# Changing a nanobody against a bacterial HTH domain protein

The target was a bacterial DNA binding HTH domain-containing protein.

Target sequence: MAEGTQITPEDLDLASPFEKYEGKGLREAREELERDLIQRAISRSRGNISKAAEELGISRPTLYEMMERLKIIKKEV

Starting nanobody, numbered sequentially along the chain: DVQLVESGGGLVQPGGSLRLSCAASGDISSLLDVGWYRQAPGKQRELVATINQRGSTDYADSVKGRFTISRDNAKNTVYLQMNSLRPEDTAVYYCNAYRWSASGGLERYWGQGTLVTVSS

Co-folded model of the target and the binder:
Amino acid sequence: MAEGTQITPEDLDLASPFEKYEGKGLREAREELERDLIQRAISRSRGNISKAAEELGISRPTLYEMMERLKIIKKEV
Amino acid sequence: DVQLVESGGGLVQPGGSLRLSCAASGDISSLLDVGWYRQAPGKQRELVATINQRGSTDYADSVKGRFTISRDNAKNTVYLQMNSLRPEDTAVYYCNAYRWSASGGLERYWGQGTLVTVSS
Repeated sequence: MAEGTQITPEDLDLASPFEKYEGKGLREAREELERDLIQRAISRSRGNISKAAEELGISRPTLYEMMERLKIIKKEV
Repeated sequence: DVQLVESGGGLVQPGGSLRLSCAASGDISSLLDVGWYRQAPGKQRELVATINQRGSTDYADSVKGRFTISRDNAKNTVYLQMNSLRPEDTAVYYCNAYRWSASGGLERYWGQGTLVTVSS
């Protein structure tokens, strides 16, 4: 019985998902999350921008703007 | 690799029309989204219009109802029909396309641009 024990995020194994945001300001953490979500959606859709935008719940023009701002595509071929 | 070449720019009076073409050196049917961006002197590049593989289109609010993007896979060409042109449409217009690489990454291609000047 765990009486009087305070549960911490580490006890629930919740710290892992949030470790990449520690020490960041709100803007930096938001950008990191946005970049991660966009990269995952693009990868899952194999580059289909319409499908990626739909998954993210945003318009295609919005996704294009975010990709530019967050520097998602660094390879200009 | 894919090479994109824009054409059709020029000088036109307000209210006039131009049609821009973007010819691809590779098979355009393998390209994903294709679009037009523009950049006026001293301003940031902005998205104008896009068209995907299925022909679905999106437009910037500033050009809706005046510009029409279309795609002709048989000619390996994407077009931007620009009607009712205004001085604020003056910019270098760039064609842009995406491809999913064999190695599993998204690649983006740009043309060299074509100048559109709308002036009396």

Every structure and every effect on binding described here was computed, not measured.

## W100Y/R108E

After W100Y/R108E, the binder was predicted to hold the target more loosely than the starting design, which remained the incumbent. Both changes lay in CDR3, one shrinking an aromatic ring and the other reversing a charge. Neither design could be placed reliably on the target, so no contacts explained the result.

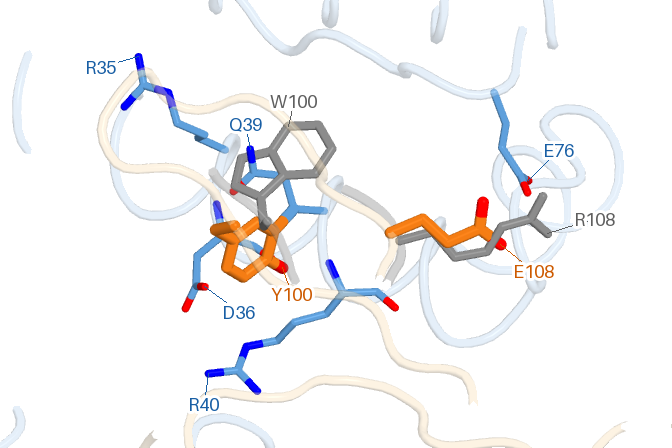
W100Y/R108E with target Arg35, Asp36, Gln39, Arg40 and Glu76, the old binder overlaid on the new pose (old side chains gray, new ones orange, target residues blue). In every panel, a dashed line is a polar contact in that particular model; the text counts only contacts that most of the models share.

## L32F/R108D

When L32F/R108D was present, the binder's modelled hold loosened. This variant put an aromatic ring in CDR1 and an acid in CDR3. Its position on the target was also uncertain, leaving the loss unexplained, and the pair was dropped.

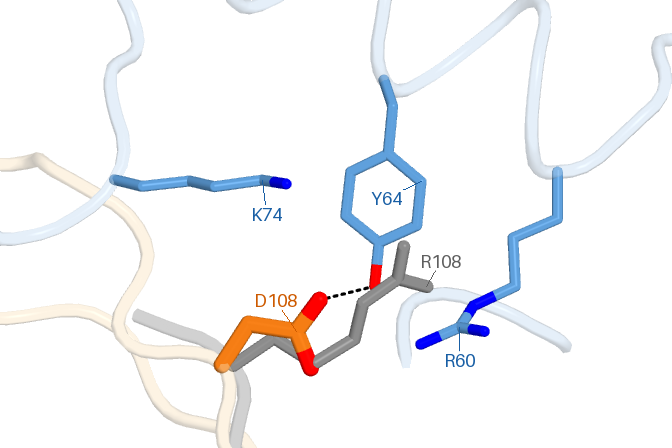
R108D with target Arg60, Tyr64 and Lys74, the old binder overlaid on the new pose.

## N52D

With N52D, predicted affinity rose sharply. A well-defined complex emerged, in which Asp52 of CDR2 hydrogen-bonded to target Ser50 and lay against target Arg60, forming a salt bridge. Aspartate is nearly the same size as asparagine, so the added negative charge probably helped the loop settle beside the arginine. This variant became the incumbent.

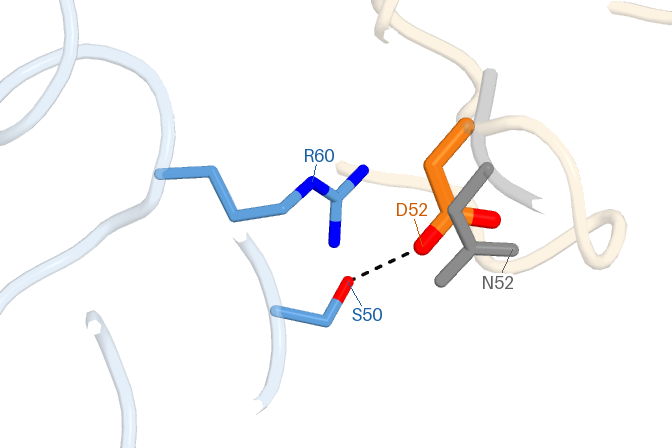
N52D with target Ser50 and Arg60.

## G105D

Next came G105D, which hurt predicted binding. In CDR3, Gly105 had only grazed target Ile72, whereas Asp105 rested against target Lys74. The pose shifted, adding links to target Lys74 and Lys75, but binder Leu32 lost its packing on target Tyr64, and binder Asp33 its backbone hydrogen bond to that residue. The losses may have outweighed the gains, and the incumbent stayed.

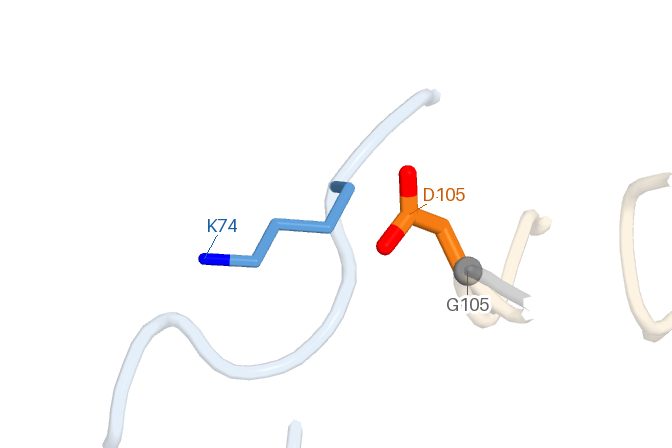
G105D with target Lys74, the old binder overlaid on the new pose.

## D33F/R108H

With D33F/R108H in place, the binder underperformed the incumbent in the prediction. Asp33 in CDR1 had made a salt bridge to target Arg60 and hydrogen bonds to target Tyr64; Phe33 offered only packing, against those residues and Pro61. In CDR3, His108 replaced the salt bridge to target Glu68 with a hydrogen bond. Losing either charge pair could have been responsible, and neither change was kept.

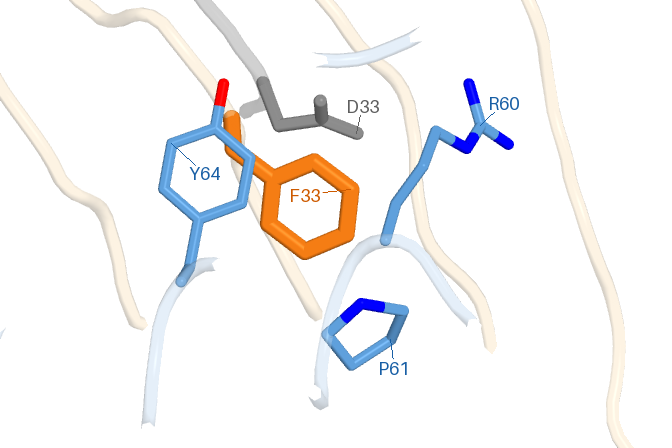
D33F with target Arg60, Pro61 and Tyr64.

## I28L/D58Y

I28L/D58Y improved computed binding, and both changes were carried forward. Position 28 in CDR1 made no lasting contact before or after. In CDR2, Asp58 had merely brushed target Ser59, Arg60 and Pro61, while Tyr58 packed against Ser59 and Pro61. Aromatic rings sit well against proline, making the tyrosine a plausible contributor, although no variant separated the two changes.

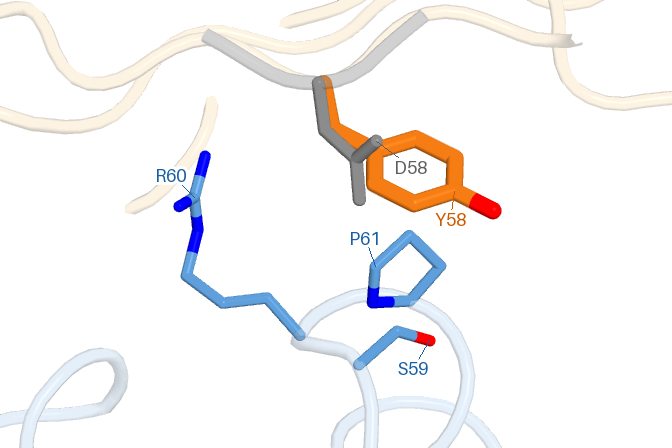
D58Y with target Ser59, Arg60 and Pro61.

## R54K

After R54K, the binder was expected to hold the target about as tightly as the incumbent did. Arginine and lysine at this CDR2 position both just reached target Asn48. Exchanging one long, positive side chain for another at the rim apparently mattered little, and the change was not adopted.

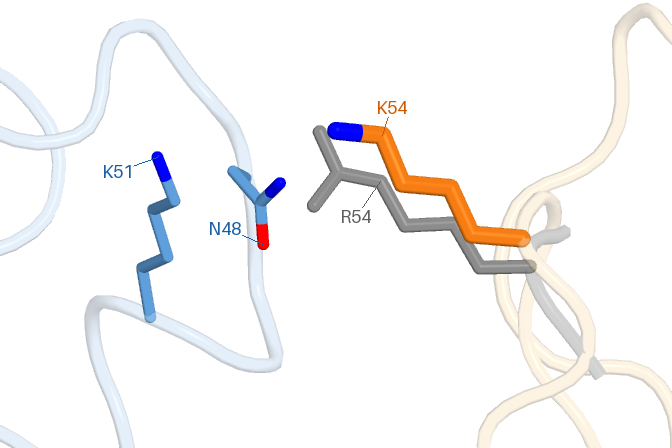
R54K with target Asn48 and Lys51.

## R54G/G105D

Once R54G/G105D was present, the predicted hold tightened, giving a new incumbent. Gly54 in CDR2 gave up the faint contact with target Asn48, and Asp105 in CDR3 again met target Lys74. As the pose shifted, binder Asp1 gained a salt bridge to target Lys75. Binder Asp33 traded its salt bridge with target Arg60 for packing on target Ile49 and a hydrogen bond to Ser50.

G105D alone had been unfavorable, so its effect seemed to depend on context. Glycine may have let CDR2 accommodate the shift, but I28L/D58Y was also present this time, and R54G was never tried alone.

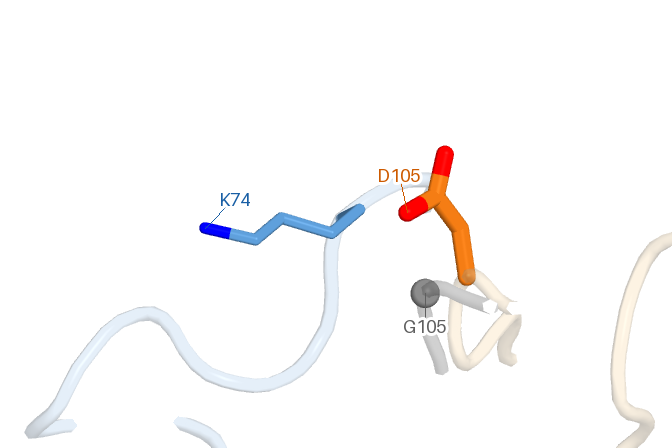
G105D with target Lys74, the old binder overlaid on the new pose.

## D33N/Y109L

With D33N/Y109L, computed affinity fell steeply. Asn33 in CDR1 still lay against target Tyr64 and gained a hydrogen bond to target Arg60, but lost the aspartate's hydrogen bonds to Ser50 and Tyr64 and its contact with Ile49. In CDR3, Leu109 did not maintain the tyrosine's packing on target Val77. The pose moved as well, so either change could have unsettled the wider interface. Both were discarded.

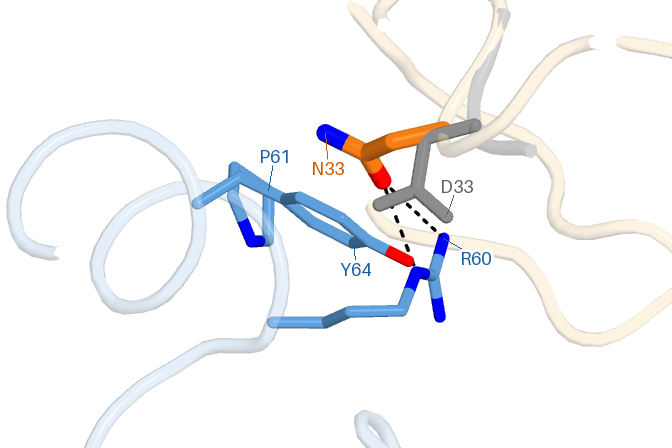
D33N with target Arg60, Pro61 and Tyr64, the old binder overlaid on the new pose.

## D52W

The next change, D52W, badly hurt modelled binding. In the incumbent, Asp52 of CDR2 simply rested against target Ser50. Trp52 spread across target Ile49, Ser50 and Arg60, while binder Asp33 lost its hold on Ile49 and Ser50, and binder Leu47 came away from target Tyr64. The large ring probably made its contacts by displacing its neighbors, and Asp52 was retained.

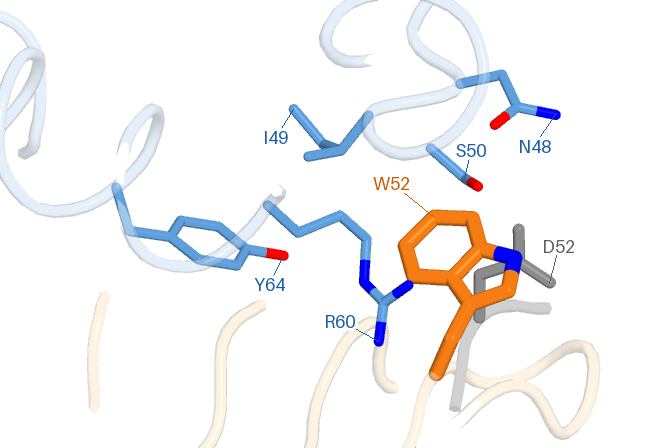
D52W with target Asn48, Ile49, Ser50, Arg60 and Tyr64.

## W100I

With W100I in place, the binder was predicted to underperform the incumbent. Trp100 in CDR3 had covered target Ile42 and Gly47 and hydrogen-bonded to the Gly47 backbone. Ile100 scarcely reached Gly47. Isoleucine is hydrophobic but lacks both the broad face and the NH donor of an indole, which likely explained the loss. The tryptophan stayed.

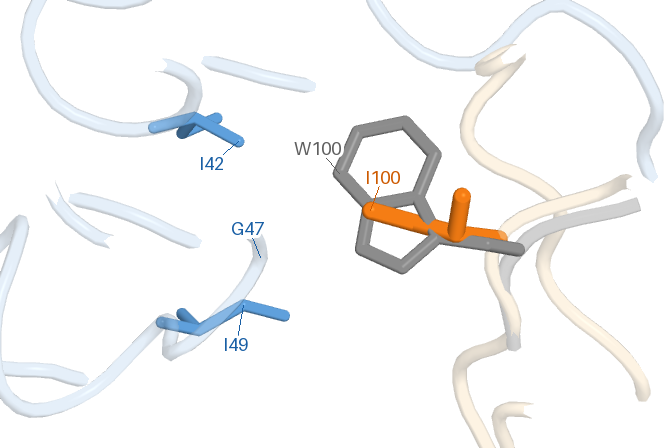
W100I with target Ile42, Gly47 and Ile49.

## Y98F

Y98F improved predicted binding and joined the incumbent. Tyr98 in CDR3 had nestled among target Ile49, Tyr64 and Ile73; Phe98 kept those contacts and added Met67. Binder Leu106 also gained packing on target Ile73, and binder Arg108 on target Glu76. Burying a hydroxyl without a partner is costly, so this largely nonpolar patch probably suited the plain ring better.

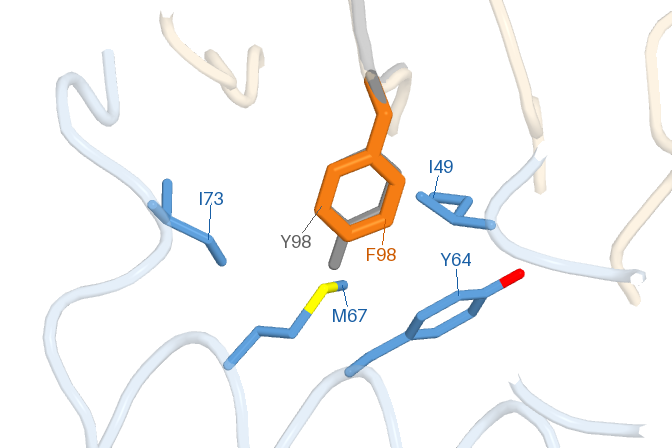
Y98F with target Ile49, Tyr64, Met67 and Ile73.

## D52Y

After D52Y, the modelled binder held the target far more loosely than the incumbent did, and the change was rejected. Asp52 had sat against target Ser50, but with Tyr52 there was no dependable pose to inspect. Together with D52W, this suggested that a bulky aromatic could not replace the small acid at this CDR2 position.

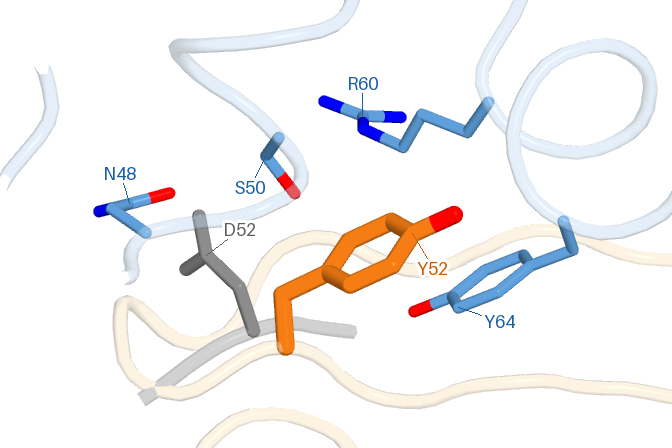
D52Y with target Asn48, Ser50, Arg60 and Tyr64.

## Y58L/Y109P

When Y58L/Y109P was present, the computed hold loosened greatly. Leu58 in CDR2 kept contact with target Pro61 but not Arg60, Pro109 in CDR3 let go of target Val77, and the pose shifted. Proline restricts the backbone and may have distorted the stretch that paired with the target's terminal strand, though its share could not be separated from that of Leu58. The incumbent stood.

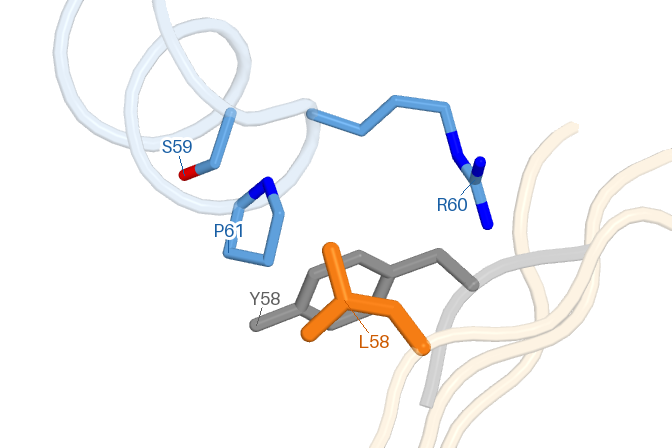
Y58L with target Ser59, Arg60 and Pro61.

## W100M/E107D

With W100M/E107D, both in CDR3, predicted affinity fell. Met100 only skimmed target Ile42 and Gly47, without the tryptophan's hydrogen bond. Asp107 stayed against target Lys75 and added a hydrogen bond to its backbone, but binder Arg108 lost its salt bridge to target Glu76. The thinner contact at position 100 echoed W100I, although either change could have contributed. Neither was kept.

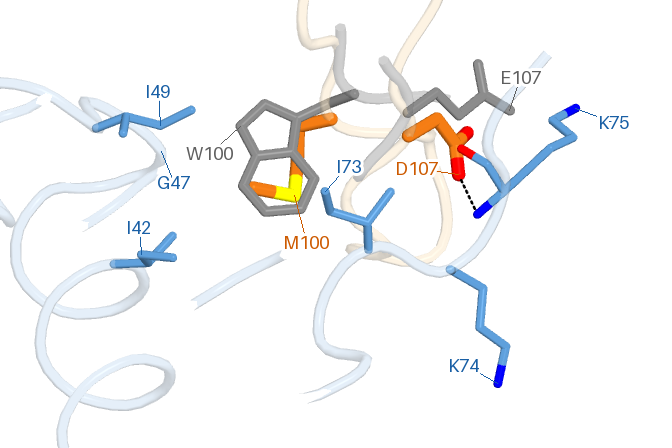
W100M/E107D with target Ile42, Gly47, Ile49, Ile73, Lys74 and Lys75.

## W100Y/L106V

Then came W100Y/L106V, which severely hurt predicted binding and was set aside. In CDR3, Tyr100 touched target Ile42, Arg46 and Gly47 but made no hydrogen bond to the Gly47 backbone. Val106 preserved the backbone pairing with target Lys74, yet packed on target Ile42 instead of Met67 and Ile73. The smaller side chains together probably fitted this hydrophobic surface less well.

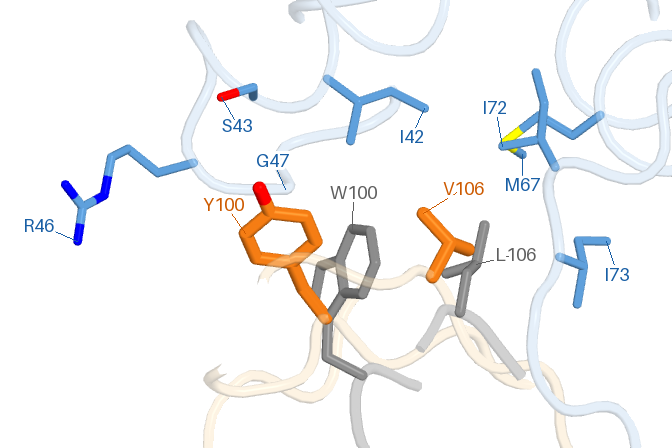
W100Y/L106V with target Ile42, Ser43, Arg46, Gly47, Met67, Ile72 and Ile73.

## S56D

With S56D in place, the binder roughly matched the incumbent in predicted binding. Ser56 in CDR2 had hydrogen-bonded to target Arg60 through both backbone and side chain, whereas Asp56 kept only the backbone bond. No salt bridge formed, though general charge attraction may have offset the lost bond. The serine was retained.

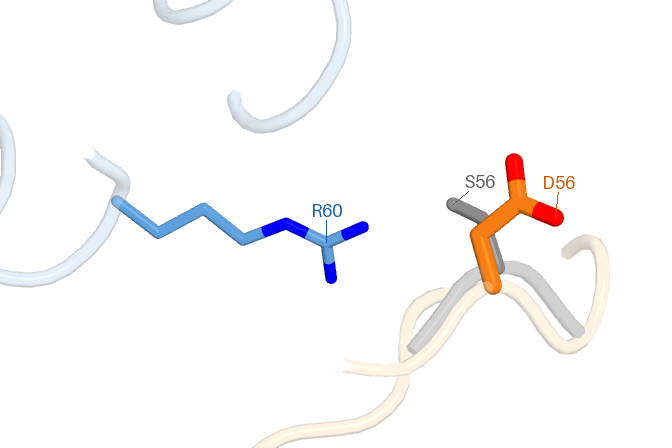
S56D with target Arg60.

## The resulting design: I28L/N52D/R54G/D58Y/Y98F/G105D

The best design overall was the incumbent established by Y98F. It had a confidently modelled interface and was predicted to bind far better than the starting nanobody.

Final sequence: DVQLVESGGGLVQPGGSLRLSCAASGDLSSLLDVGWYRQAPGKQRELVATIDQGGSTYYADSVKGRFTISRDNAKNTVYLQMNSLRPEDTAVYYCNAFRWSASGDLERYWGQGTLVTVSS

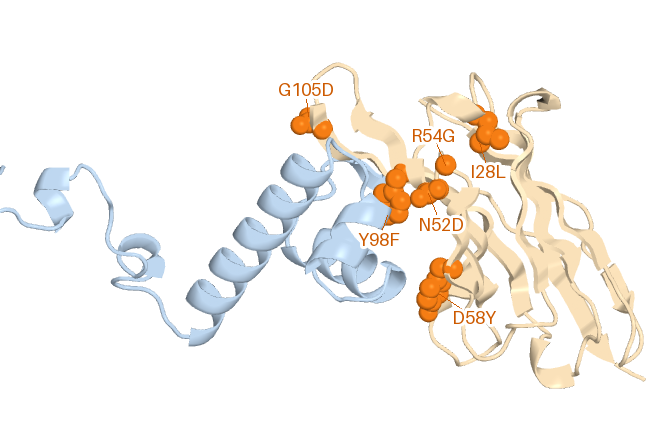
The whole final complex, with the target pale blue, the binder pale orange and the side chains that differ from the start as orange spheres.

## What the predictions favored

Around target Ser50, Arg60 and Tyr64, the predictions favored small acidic side chains. Binder Asp52 had the clearest support, beating asparagine, tryptophan and tyrosine in single changes, even though its early salt bridge was absent from the final complex. Binder Asp33 also appeared useful, but was only replaced in paired changes. Nearby, binder Tyr58 laid a ring against target Arg60 and Pro61, with binder Leu47 and Thr50 adding contact to target Tyr64.

The target's hydrophobic surface was best served by CDR3. Phe98 supplied a nonpolar ring among target Ile49, Tyr64, Met67 and Ile73, and Leu106 also reached the last two. Trp100 combined broad packing with a hydrogen bond to the target's Gly47 backbone.

Along target Lys74 to Val77, the preferred design paired backbones through binder Leu106, Arg108 and Trp110, with Tyr109 against target Val77. Salt bridges joined binder Arg108 to target Glu68 and Glu76, and binder Asp1 to target Lys75.

The predictions argued against aromatic bulk at binder position 52 and against replacing Trp100. On the weaker evidence of paired changes, they also disfavored giving up binder Asp33, Tyr58, Leu106, Arg108 or Tyr109. Asp105 was favored only alongside Gly54 in a binder already carrying I28L/D58Y, so those changes were best kept together.